The starting design was an antibody Fv against a DUF6894 family protein from Sphingomonadales. Its heavy-chain CDR-H3 lay across the target's strands and adjoining loops, while its light chain touched a strand and a nearby helix. Every structure and binding outcome here came from computation, with nothing measured.

The target sequence was: MPRYFFHLYDDIVLHDEEGIELPDIAAARDEAVRAAREMACQEVQNGKLSLHHRIEVEDEQNRPVLTLPFKAAFAVEDKSAG

The starting design was: VH: QVQLVESGGGLVKPGGSLRLSCAASGFTIIKLAMNWVRQAPGKGLEWVGRINSKKFGSTTDHAAPVKGRFAISRDDSENTLYLQMNSLKTEDTAVYYCTTILRLDTPDTSPYKEVWGQGTMVTVSS VL: DIQMTQSPSSLSASVGDRVTITCRAGQSVEVVVNWYQQKPGKAPKLLIYAASNLASGVPSRFSGSGSGTDFTLTISSLQREDFATYYCQQISNLDSFGGGTKVEIK

Computed backbone of the complex, before any changes:
Amino acid sequence: MPRYFFHLYDDIVLHDEEGIELPDIAAARDEAVRAAREMACQEVQNGKLSLHHRIEVEDEQNRPVLTLPFKAAFAVEDKSAG
Amino acid sequence: QVQLVESGGGLVKPGGSLRLSCAASGFTIIKLAMNWVRQAPGKGLEWVGRINSKKFGSTTDHAAPVKGRFAISRDDSENTLYLQMNSLKTEDTAVYYCTTILRLDTPDTSPYKEVWGQGTMVTVSS
Amino acid sequence: DIQMTQSPSSLSASVGDRVTITCRAGQSVEVVVNWYQQKPGKAPKLLIYAASNLASGVPSRFSGSGSGTDFTLTISSLQREDFATYYCQQISNLDSFGGGTKVEIK
């Protein structure tokens, strides 16, 4: 089963050295969404949300196969738009 | 300054063999998958093969046209990648590049930089 | 091997033009597509990774889009230094490049 690595890029970089075995890139995307939502919640608890923060998913060949910005992990609605 | 330098190219007859080297400097290859890519004169890019890092067993993959004729190896202590080319054909004539990808620790910019050598020319001709 | 069909094979354009290049994968590659620029006598340079992300140092006039089988590289306002050959690459199942698109001065 392929292994994917989930690196967090916020104000600092947190590298995933262990990785997670997942069946395919679609499963890796689902895991990246979960991780991004978890981290975004932490940012909101500290009074800030930086939508450009992101998860970079790497394959076993050190290649970026998916970039998931926090803004892509959830919807942001602002009903003041006129 | 990070660099990859290919060597070992030259003129060889069909059916012959060559061994290409790719020396890395400014970074170590032990944790990296390494790739060979070739380009025939006036033609497009063609992936040749890859060797995975030692962590993933240094397993190799090859493109169909070269499978069984080319072999990729690495010497992590010498920071060098190799391509053994056997049973060469005229259609193997190309510039051969080695390449890899580095992850930079820069949270505010794109973290990925590909490193390519300048290539070494292999000419297979009678 | 997943075939990447790139079009057009060449185009002529003027400085300031918007240029669009497409790649179609023979089967889904999700978003695992890169784009490269190559100038004569030089090694290729990574422009876009994972379909839509700019590589380090790449000007914002370059953009990528697509998922699944259809992918697009766009240059919003072509500059003199952008005359080059462009390649897409899939890395989902083994690696393969498209045939290239040569962008020439009109």

Numbering ran sequentially along each chain. The target loop from E60 to P64 met both antibody chains, and heavy-chain R103 and Y112 converged on target E58. Each step was compared with the parent, meaning the best design so far.

The first step was R to A at heavy-chain position 103, and the model said it strengthened the interface. The arginine had hydrogen-bonded to target H7 and H15 and formed a salt bridge with E58, whereas alanine only grazed Y9 and E58. Heavy-chain D105 also lost its bond to H15. These losses did not explain the gain, but the variant became the parent.

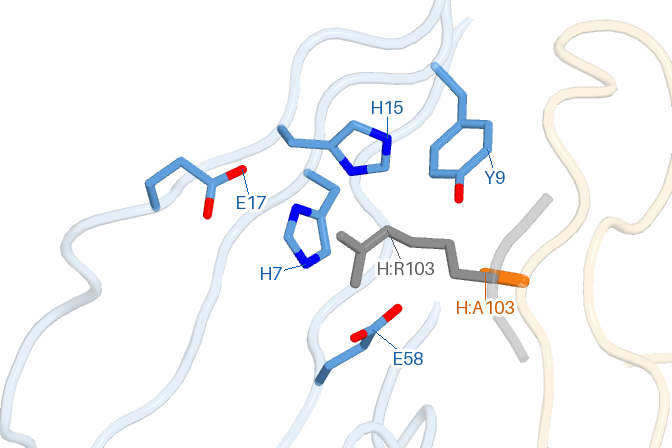
R to A at heavy-chain position 103, near target H7, H15 and E58, with the old side chain gray, the new one orange and target residues blue. In every panel, a dashed line is a polar contact in that particular model; the text follows the consensus of the predictions, so the two can differ.

The next variant carried P to S at heavy-chain position 107 and was predicted to be neither a stronger nor a weaker binder. Proline had packed against target D11, I12 and V13. Serine instead hydrogen-bonded to the backbone of D10 and kept the backbone bond to R54. The polar contact may have offset the lost packing, and the parent stayed.

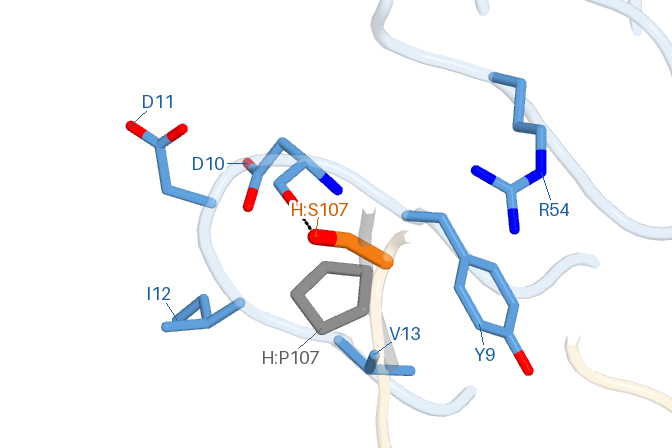
P to S at heavy-chain position 107, beside target D10 to V13 and R54.

Step three combined heavy-chain I to S at position 101 and P to Y at 111 with light-chain V to L at 32 and N to H at 53. The predicted outcome was a loss of affinity. Serine gained a backbone bond to target N62 but gave up packing on N62 and P64. Tyrosine lost the proline's contact with Y9, histidine rested on T67 without the asparagine's hydrogen bond, and leucine still touched I25 and V65. No single mutation could be blamed, and all were dropped.

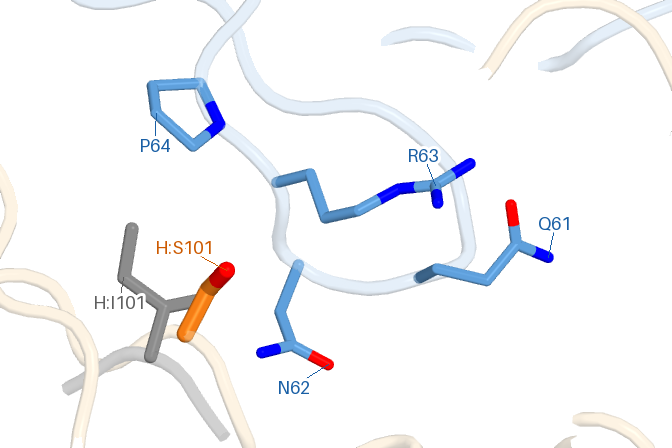
I to S at heavy-chain position 101, beside target Q61 to P64.

With A to L at heavy-chain position 103, the design was expected to bind worse. Leucine packed against target H7, Y9 and H15, far beyond alanine's reach, but heavy-chain Y112 lost its hydrogen bond to E58. A greasy side chain may have disturbed this polar patch, so alanine stayed.

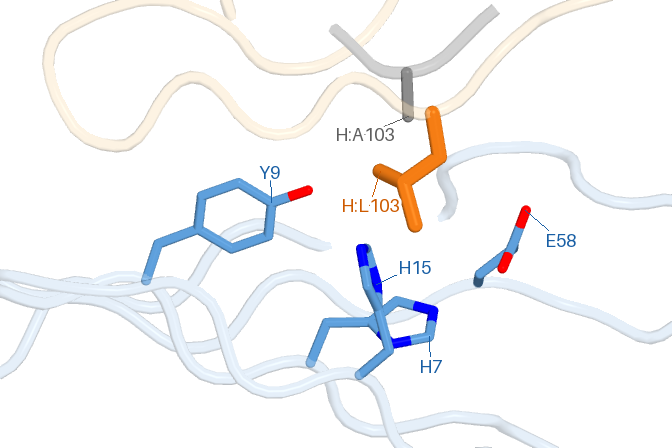
A to L at heavy-chain position 103, among target H7, Y9, H15 and E58.

The model said that D to W at light-chain position 95 weakened the interface. Aspartate had formed a salt bridge with target R63, and tryptophan merely packed against it. The ring was probably a poor substitute for the opposite charge, and aspartate was retained.

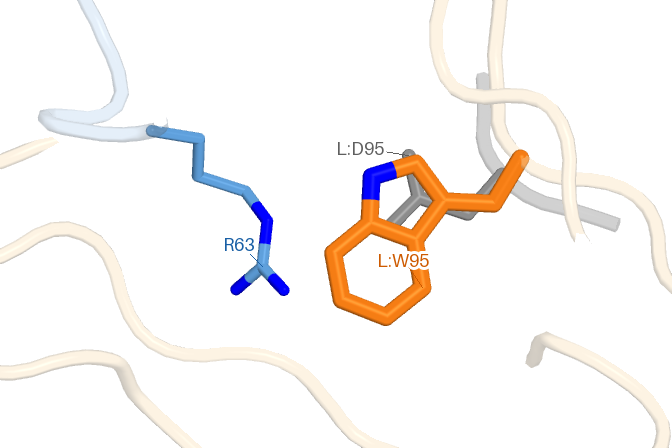
D to W at light-chain position 95, next to target R63.

Step six made heavy-chain A to R at position 103, P to N at 107 and D to P at 108, plus light-chain L to T at 94. This variant was computed to be the stronger binder. Arginine recovered its bonds to target H7, H15 and E58. Position 107 lost its contacts, but the new proline at 108 packed on Y9 and bonded to R54 through its backbone. Position 94 had no stable contact either way.

Elsewhere, light-chain E30 gained a salt bridge to target R29, and light-chain S92 a backbone bond to R63. Since removing the arginine had helped earlier, its value may have depended on the surrounding loop, though no mutation was isolated here. All four were carried forward.

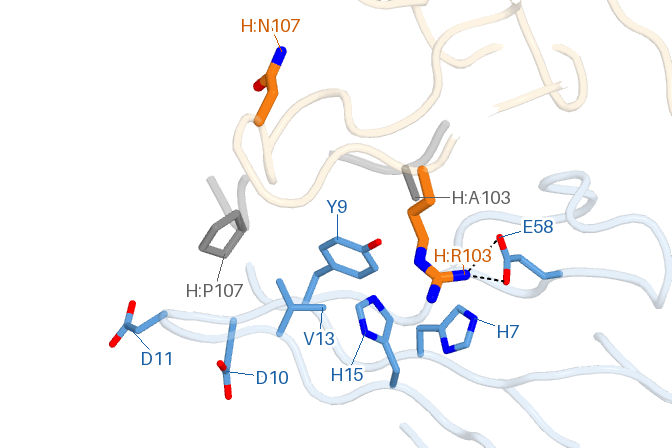
A to R at heavy-chain position 103 and P to N at 107, with target H7, Y9, D11, V13, H15 and E58.

For I to W at heavy-chain position 101, the prediction was no appreciable change in affinity. Tryptophan kept isoleucine's packing on target R63 and P64 and exchanged packing on N62 for a backbone bond. The site seemed to accept extra bulk without rewarding it, so isoleucine remained.

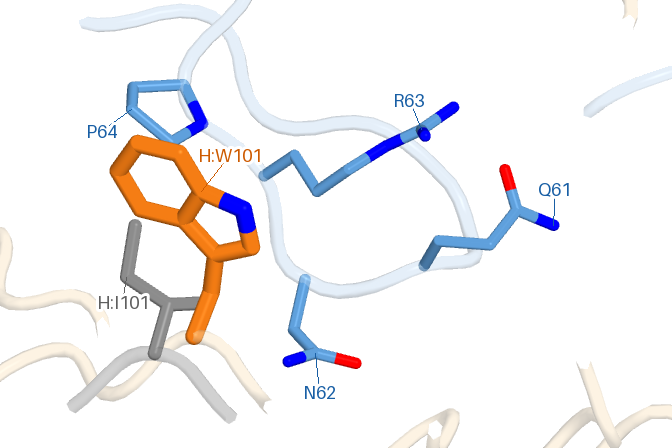
I to W at heavy-chain position 101, beside target Q61 to P64.

With S to R at light-chain position 92, the design was predicted to bind far worse. Serine's backbone bond to target R63 vanished, arginine found no lasting partner, and light-chain E30 lost its salt bridge to R29. A long, positive side chain was plausibly unwelcome so near R63, and it was discarded.

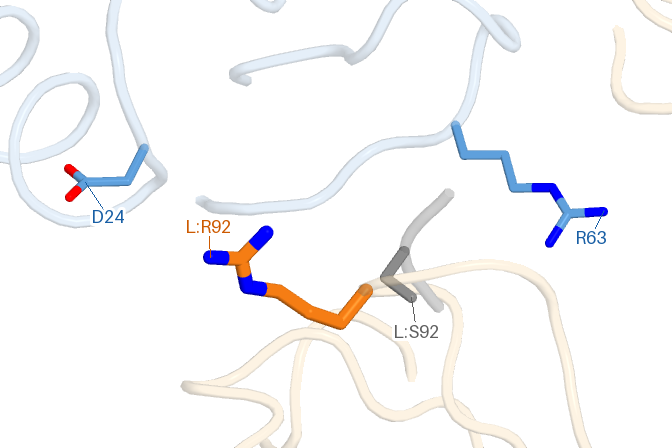
S to R at light-chain position 92, with target D24 and R63.

Step nine paired heavy-chain R to G at position 103 and Y to F at 112 with light-chain V to N at 32 and Y to H at 49. The model said this greatly weakened the interface. The old residues had bonded to target H7, H15 and E58 and packed on I25, P64 and V65. The variant could not be placed reliably on the target, so its contacts were unknown, and the parent stood.

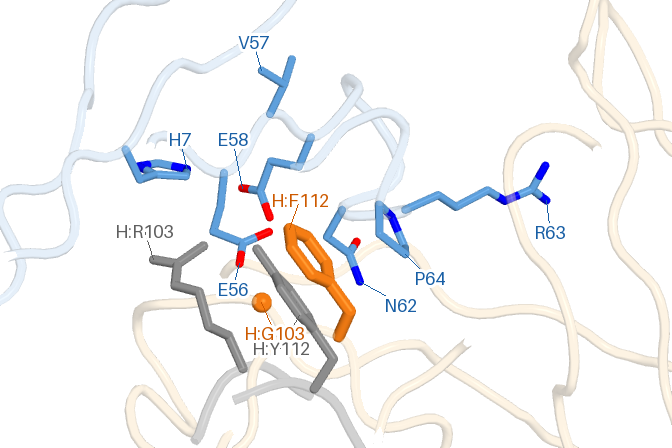
Y to F at heavy-chain position 112 and R to G at 103, with target H7, E56, E58 and P64.

A variant with Y to F at light-chain position 49, in the framework, was computed to be the weaker binder. Both rings packed on target P64, and although heavy-chain N52 lost its packing on Q61, the contacts gave no clear explanation. Tyrosine stayed.

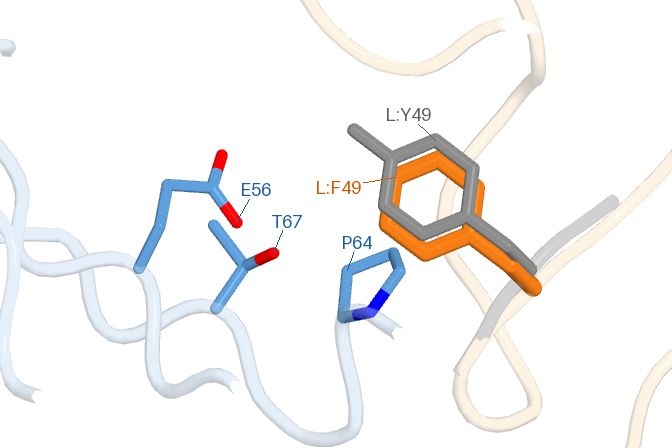
Y to F at light-chain position 49, near target E56, P64 and T67.

Next came P to S at heavy-chain position 108 with K to I at heavy-chain 113, and the predicted outcome was a gain of affinity. Serine lost proline's packing on target Y9 but kept the backbone bond to R54. Neither residue at 113 made a stable contact. Meanwhile, heavy-chain N107 now hydrogen-bonded to the backbone of target D10 and D11 and packed on V13. The loop may have settled more favorably, through either mutation or both, and this became the parent.

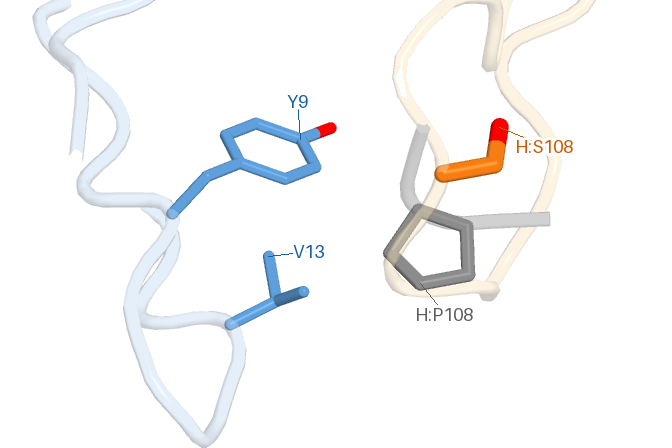
P to S at heavy-chain position 108, near target Y9 and V13.

Step twelve brought heavy-chain K to Y at position 55 and S to W at 108, with light-chain E to V at 30 and V to Y at 32. The variant was expected to bind far worse. The old residues had supplied bonds to the target's E17 backbone and R54, the salt bridge to R29, and packing on I25 and V65. No trustworthy binding arrangement emerged, so crowding by the new rings and loss of the charges were only possible causes. None was kept.

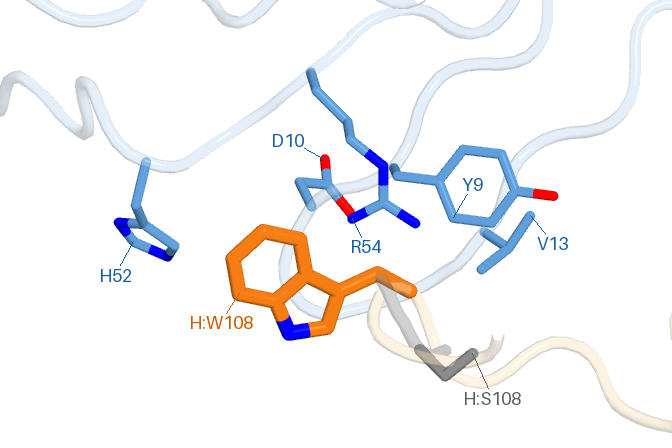
S to W at heavy-chain position 108, near target Y9, V13, H52 and R54.

The model said that Y to G at heavy-chain position 112 severely weakened the interface. Tyrosine had hydrogen-bonded to target E58 and packed on E58 and P64, while glycine held on to nothing. Heavy-chain I101 and R103 also lost contacts, suggesting that the ring supported its neighbors. The parent stayed.

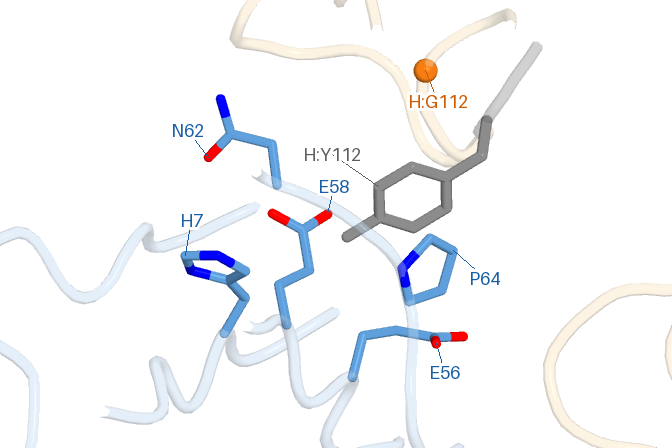
Y to G at heavy-chain position 112, near target H7, E58 and P64.

The variant with Y to N at heavy-chain position 112 was predicted to be a much weaker binder. Asparagine kept a hydrogen bond to target E58 and added one to the N62 backbone, but the ring's packing was gone, and heavy-chain I101 again lost P64. Hydrogen bonding alone apparently could not replace the ring, and tyrosine was retained.

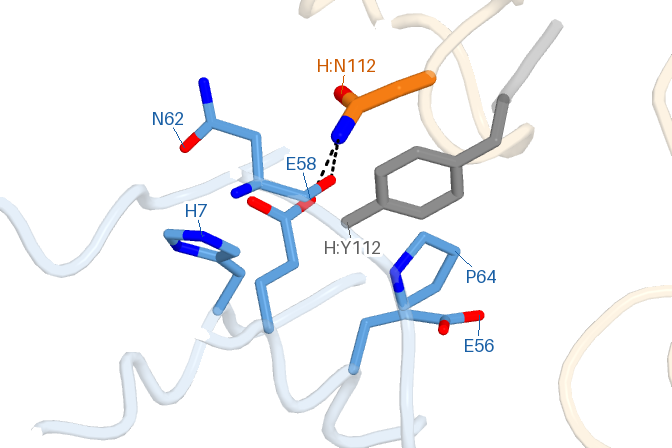
Y to N at heavy-chain position 112, near target E58, N62 and P64.

Then Y to F at light-chain position 49 was tried on the newer parent, and the prediction was essentially unchanged affinity. Both rings again packed on target P64. The earlier penalty therefore seemed to depend on context, but with nothing gained, tyrosine stayed.

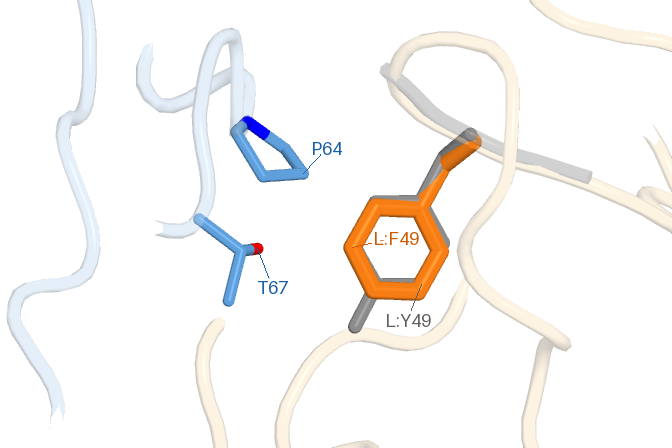
Y to F at light-chain position 49, beside target P64 and T67.

The best design overall came from step eleven, with a confidently modelled interface and far better predicted binding than the start. It carried P to N at heavy-chain position 107, D to S at 108 and K to I at 113, plus L to T at light-chain position 94.

Its sequences were: VH: QVQLVESGGGLVKPGGSLRLSCAASGFTIIKLAMNWVRQAPGKGLEWVGRINSKKFGSTTDHAAPVKGRFAISRDDSENTLYLQMNSLKTEDTAVYYCTTILRLDTNSTSPYIEVWGQGTMVTVSS VL: DIQMTQSPSSLSASVGDRVTITCRAGQSVEVVVNWYQQKPGKAPKLLIYAASNLASGVPSRFSGSGSGTDFTLTISSLQREDFATYYCQQISNTDSFGGGTKVEIK

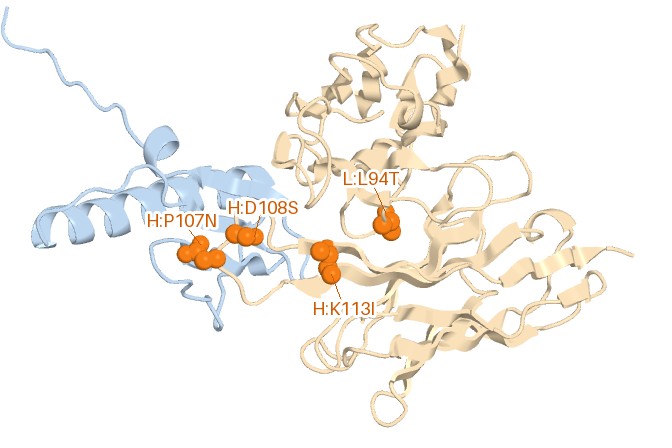
The final complex, with the target pale blue, the binder pale orange and side chains that differ from the start as orange spheres.

So what did this target want? The predictions favored tyrosine at heavy-chain 112 against target E58 and P64, with a bulky hydrophobic residue at heavy-chain 101 against R63 and P64. Around target R63, they favored an acid at light-chain 95 and a small serine at light-chain 92. An aromatic ring at light-chain 49 covered P64, with tyrosine the safer choice.

The best design also set heavy-chain R103 against target H7, H15 and E58, heavy-chain N107 and S108 against the D10 to V13 loop and R54, and light-chain E30 against R29, though these were favored only in combination. The predictions argued against leucine at heavy-chain 103, against losing the acid at light-chain 95, and most strongly against arginine at light-chain 92 or losing the ring at heavy-chain 112.